The starting design is an 87-residue minibinder that lays its first and third helices against a bacterial target, the middle component of a three-component ABC system.

Target: MTAWHERAHEERHLLNPAFCSVLLWQAGKGSFENFNSPRISLSFNEAFLILPLVLHQKTRNSLPSRLISSFPVWINDNPLVVESLPQLASSLVPYTKAAIIFGETGELFRFKGDEMLIILEREPDIRAMVRKTSNEVQQCMKKAHFLGKWFTHTGSPETIFTLLGIRP

Starting design: MKKELDFKEIKEFYKVSESLSKYFKKLLEAFLKLKKSGNFNYKNVLKEIAKIVAEIFEEEGEEEAKKVAKFLIQIAFTLAFYLEGEQ

Along the binder's first helix, Phe7, Ile10, Phe13 and Tyr14 cover a largely hydrophobic surface that includes target Phe44, Phe48 and Phe161, while binder Phe24 reaches target Ile101 and Phe102. The third helix crosses target Lys97 and Ala98 and extends toward target Pro17. All structures and effects on binding described here come from computer prediction, not from measurement.

## Step 1: Glu64Lys

Glu64Lys reverses a charge on the third helix, at a position with no lasting target contact. Predicted affinity is essentially unchanged. The lysine does not engage the target either, which probably explains the indifference, and the starting design remains the current lead.

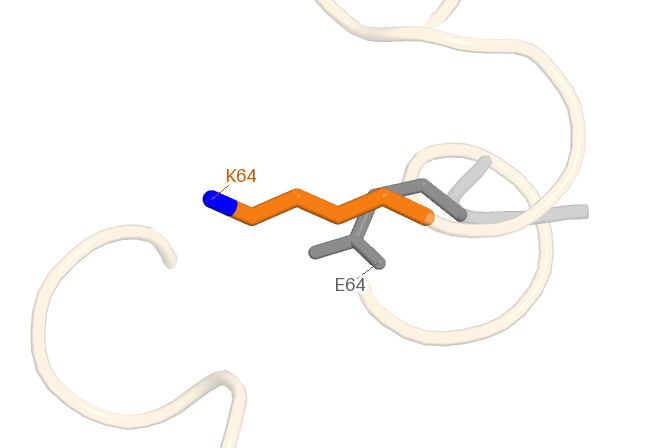
Glu64Lys, with the old side chain in gray and the new one in orange; target residues, otherwise blue, are too distant to appear. These views use one predicted model apiece and draw its polar contacts as dashes; the discussion ignores those that don't recur across predictions.

## Step 2: Phe7Tyr and Thr78Asp

Binder Phe7 nestles among target Asn45, Phe161, Ile166, Arg167 and Pro168, while Thr78, on the third helix, rests against target Tyr95 and Ala98. With both mutated, the design is predicted to bind more weakly and is set aside.

Tyr7 keeps all those neighbors but Asn45, and Asp78 trades both of the threonine's partners for target Pro17. A charge on this fairly nonpolar patch may be costly, though this step alone cannot separate the mutations.

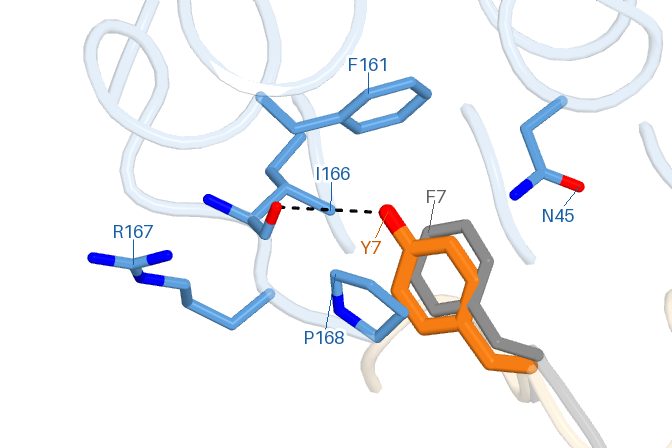
Phe7Tyr beside target Asn45, Phe161, Ile166, Arg167 and Pro168.

## Step 3: Ile10Arg and Phe77Leu

Binder Ile10 lies against target Phe44 and Phe48, whereas Phe77, on the third helix, has no consistent partner on the target. The double mutant ranks far worse and is dropped.

It cannot be placed reliably on the target, so its contacts are unknown. The likeliest cause is a charged arginine forced into a hydrophobic site, although losing Phe77 could also disturb the binder's own fold.

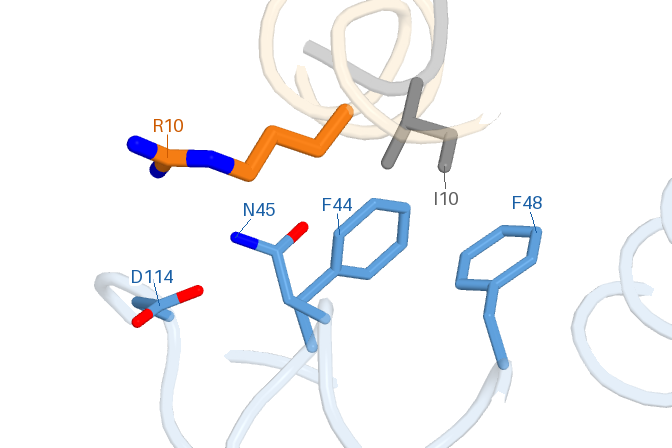
Ile10Arg with target Phe44, Asn45, Phe48 and Asp114.

## Step 4: Ser17Ile and Ser21Val

These serines sit a turn apart on the first helix. Both only graze target Ile101 and Glu104, and Ser21 also brushes target Thr105. Predicted affinity rises with the two mutations, and both enter the current lead.

Ile17 now meets target Phe44, Ile101 and Glu104, and Val21 meets target Ile101 and Thr105. Branched nonpolar side chains appear to fill space that the small, polar serines left open. The credit belongs to the pair.

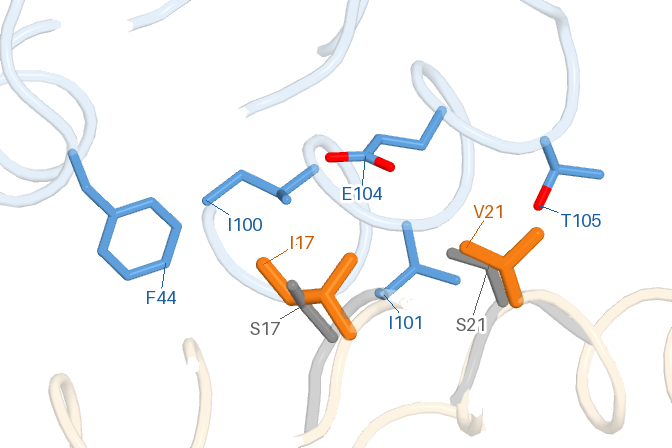
Ser17Ile and Ser21Val facing target Phe44, Ile100, Ile101, Glu104 and Thr105.

## Step 5: Ile17Asp and Ala50Ser

Ile17Asp changes the residue touching target Phe44, Ile101 and Glu104, and Ala50Ser alters a second-helix position outside the interface. The predicted effect is strongly negative, so neither is kept.

No trustworthy binding arrangement emerges. Aspartate would put a negative charge beside hydrophobic residues and the target's negative Glu104, which makes it the more plausible culprit.

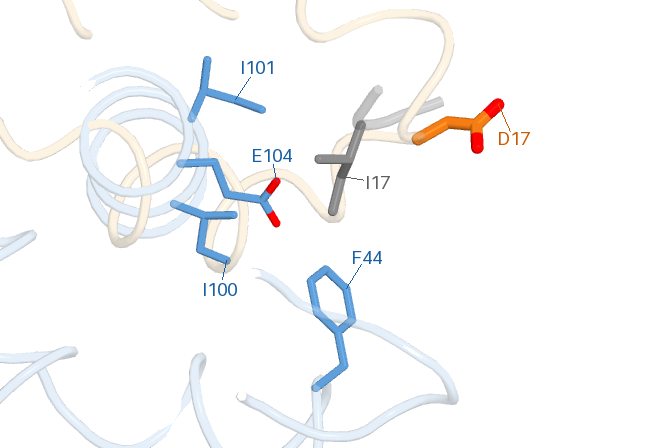
Ile17Asp, overlaid on the earlier design's pose, near target Phe44, Ile100, Ile101 and Glu104.

## Step 6: Thr78Ile

Thr78, which contacts target Tyr95 and Ala98, becomes isoleucine. This design is predicted to bind more tightly and becomes the current lead.

Ile78 holds on to both neighbors and adds target Pro17 and Pro94. Isoleucine is branched like threonine but longer and without a hydroxyl, so it likely suits a patch lined with proline and tyrosine rings.

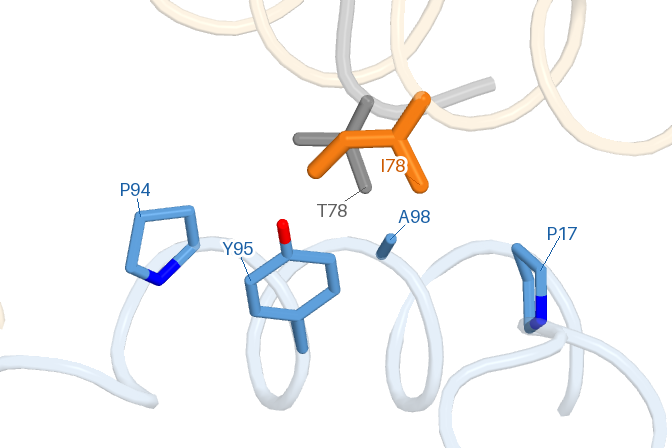
Thr78Ile among target Pro17, Pro94, Tyr95 and Ala98.

## Step 7: Ile17Val and Phe81Met

In the current lead, Ile17 touches target Phe44 and Ile101, and Phe81, late in the third helix, leans on target Arg12. The mutant ranks about the same and is not adopted.

Val17 reaches the same partners as isoleucine, while Met81 leaves Arg12 and just skims target Tyr95. A smaller branched residue seems adequate at 17, and the ring at 81 may add little, unless the two effects cancel.

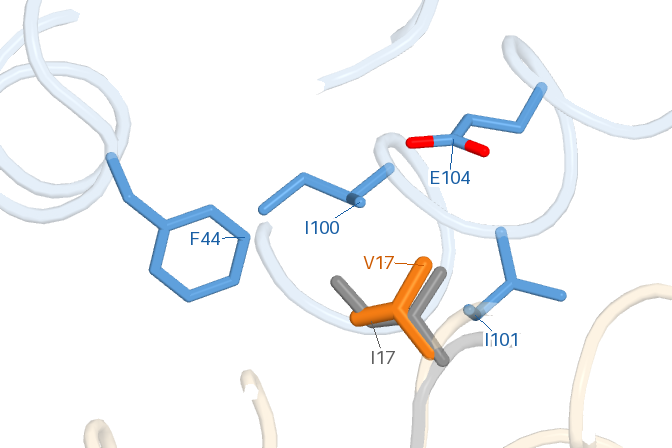
Ile17Val next to target Phe44, Ile100, Ile101 and Glu104.

## Step 8: Lys3Arg and Phe24Leu

Lys3, in the binder's opening loop, forms a backbone-to-backbone hydrogen bond with target Gln87. Binder Phe24 spans target Ile101, Phe102 and Thr105. Together the mutations are predicted to impair binding, and the current lead stands.

Arg3 preserves the hydrogen bond, which does not involve its side chain, but Leu24 reaches only Ile101. That points to the loss of the broad aromatic ring as the probable cost.

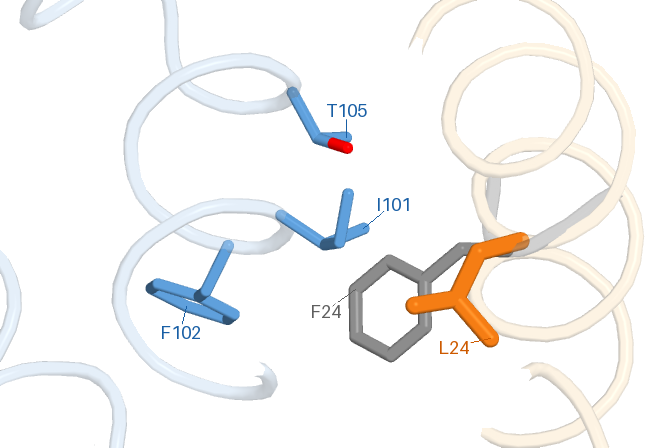
Phe24Leu opposite target Ile101, Phe102 and Thr105.

## Step 9: Val16Ser and Phe24Tyr

Val16, on the first helix, makes no sustained target contact, while Phe24 covers target Ile101, Phe102 and Thr105. The predicted effect is positive, and both mutations are carried forward.

Tyr24 covers the same residues, and Ser16 stays out of the interface. Elsewhere, binder Leu5, Ile17 and Tyr82 pick up target Phe48, Glu104 and Ala18, respectively. The binder may settle a little differently, but contacts at the mutated positions do not explain the gain or show which mutation supplies it.

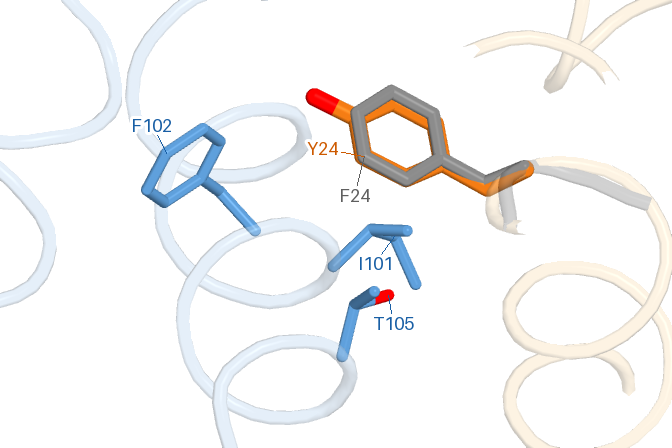
Phe24Tyr opposite target Ile101, Phe102 and Thr105.

## Step 10: Ile17Trp and Tyr24Trp

Tryptophan replaces both Ile17, against target Phe44, Ile101 and Glu104, and Tyr24, against target Ile101, Phe102 and Thr105. Predicted affinity falls sharply, and the pair is discarded.

Trp17 gains target Ile100 and a hydrogen bond to Glu104 but loses Phe44, while Trp24 loses Phe102. Binder Phe13 also parts from target Ile100, and binder Val21 from target Ile101. The bulky rings probably keep the helix from seating closely.

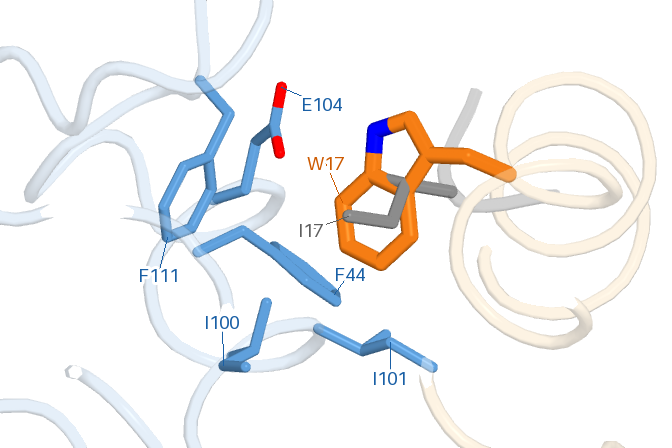
Ile17Trp with target Phe44, Ile100, Ile101, Glu104 and Phe111.

## Step 11: Tyr82Phe

Tyr82Phe removes the hydroxyl from a third-helix ring that touches target Asn16, Pro17, Ala18 and Phe102. Predicted binding holds steady, and the current lead keeps its tyrosine.

Phe82 stays on Asn16 and Pro17 and exchanges the other partners for target Trp4 and Leu15. The hydroxyl therefore looks dispensable.

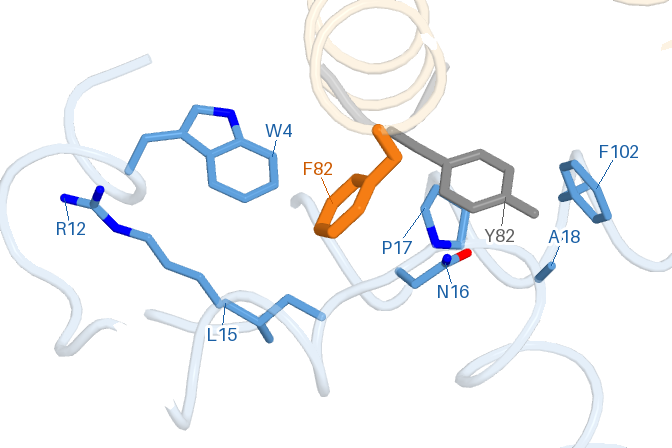
Tyr82Phe amid target Trp4, Arg12, Leu15, Asn16, Pro17, Ala18 and Phe102.

## Step 12: Ile17Met and Tyr82Glu

This step changes Ile17, at target Phe44, Ile101 and Glu104, along with Tyr82, at target Asn16, Pro17, Ala18 and Phe102. The result ranks worse and is left behind.

Met17 gives up Ile101 but reaches target Ile100 and Phe111. Glu82 retains only Asn16 and Pro17, and binder Leu79 also loses target Phe102. Replacing a ring with a charge plausibly loosens the packing here, though methionine may share the blame.

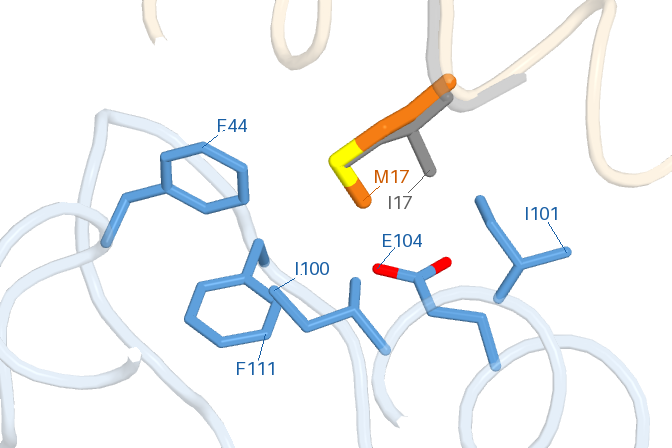
Ile17Met alongside target Phe44, Ile100, Ile101, Glu104 and Phe111.

## Step 13: Glu9Tyr and Ile10Phe

On the first helix, Glu9 forms a salt bridge with target Lys97, and Ile10 fits against target Phe44 and Phe48. The mutant is predicted to bind much more weakly, so the current lead is unchanged.

Tyr9 lies along Lys97 and hydrogen-bonds to it, but the charge pairing is gone. Phe10 keeps Phe48 and swaps Phe44 for target Val93, and binder Ile17 loses Phe44 too. The missing salt bridge, an oversized residue at 10, or both could be responsible.

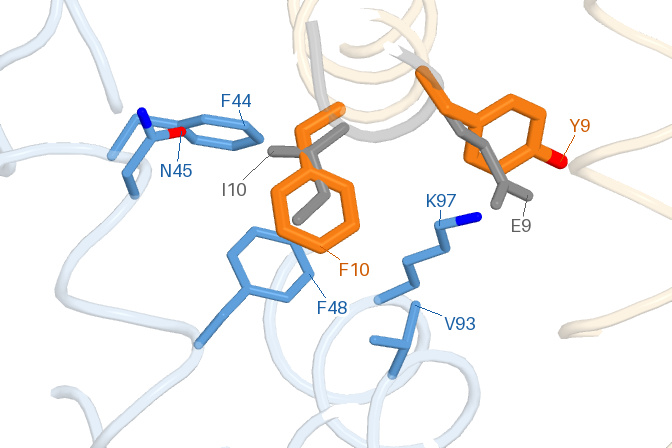
Ile10Phe and Glu9Tyr with target Phe44, Asn45, Phe48, Val93 and Lys97.

## Step 14: Phe7Gln and Glu9Arg

Phe7Gln removes the ring lodged among target Asn45, Phe161 and Ile166 through Pro168. Glu9Arg reverses the charge that pairs with target Lys97. They are predicted to impair binding severely, and neither is retained.

Gln7 touches only Pro168, hydrogen-bonding to its backbone, and Arg9 finds no stable partner. Binder Gln74 also loses its hydrogen bond to Lys97. Lost aromatic packing and repulsion between positive charges may both contribute.

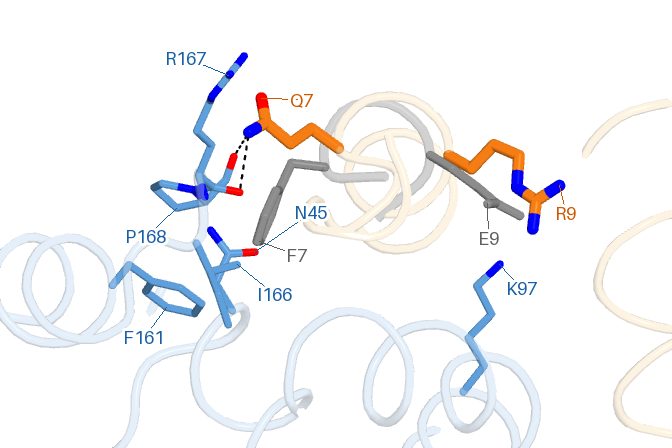
Phe7Gln and Glu9Arg near target Asn45, Lys97, Phe161, Ile166, Arg167 and Pro168.

## Step 15: Phe7Tyr

Phe7, surrounded by target Asn45, Phe161 and Ile166 through Pro168, now becomes tyrosine with no accompanying mutation. Predicted affinity is about level, and phenylalanine stays.

Tyr7 keeps most of the packing and hydrogen-bonds to the backbone of Ile166, with no evident net benefit. This tolerance suggests that Thr78Asp drove the decline in step 2, although that step began from an earlier design.

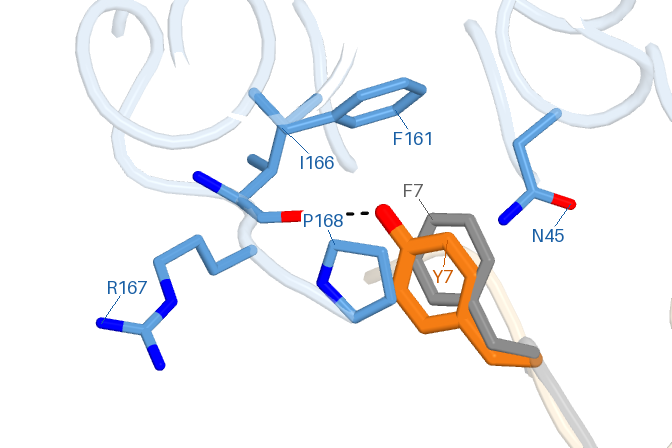
Phe7Tyr surrounded by target Asn45, Phe161, Ile166, Arg167 and Pro168.

## The final design and what the target favors

The best design overall comes from step 9. It carries Val16Ser, Ser17Ile, Ser21Val, Phe24Tyr and Thr78Ile, ranks far better than the start, and has a confidently predicted interface.

Final design: MKKELDFKEIKEFYKSIESLVKYYKKLLEAFLKLKKSGNFNYKNVLKEIAKIVAEIFEEEGEEEAKKVAKFLIQIAFILAFYLEGEQ

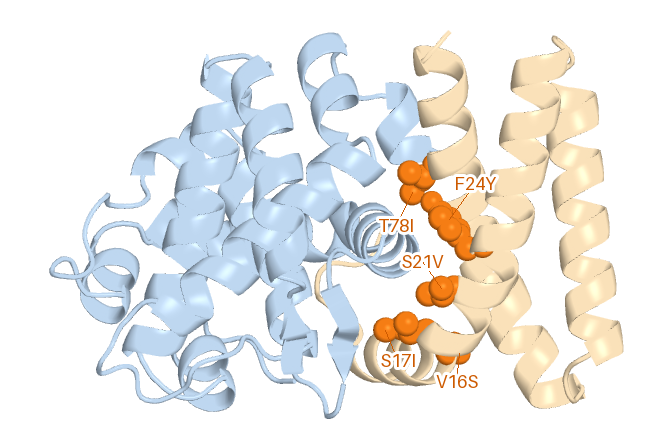
The final complex, with the target in pale blue, the binder in pale orange and the side chains that differ from the start as orange spheres.

The predictions favor a continuous hydrophobic face on the binder's first helix, covering target Phe44, Phe48 and Ile101. That means isoleucine at binder position 10, isoleucine or valine at 17 and valine at 21, flanked by phenylalanine or tyrosine at 7 and 24. Tyrosine at 24 ranks better when paired with Ser16, the only way it is introduced. Binder Phe13, Tyr14 and Ile75 are also central to the modelled interface, but are never varied.

On the third helix, the predictions favor nonpolar isoleucine at 78 and appear to prefer an aromatic ring at 82, both near target Pro17. Binder Glu9 looks worth keeping opposite target Lys97, though it only ever changes alongside another residue.

The evidence on what to avoid comes from paired mutations and is less certain. It argues against charges at binder positions 10, 17, 78 and 82, against losing the rings at 7 and 24, and against extra bulk such as phenylalanine at 10 or tryptophan at 17 and 24.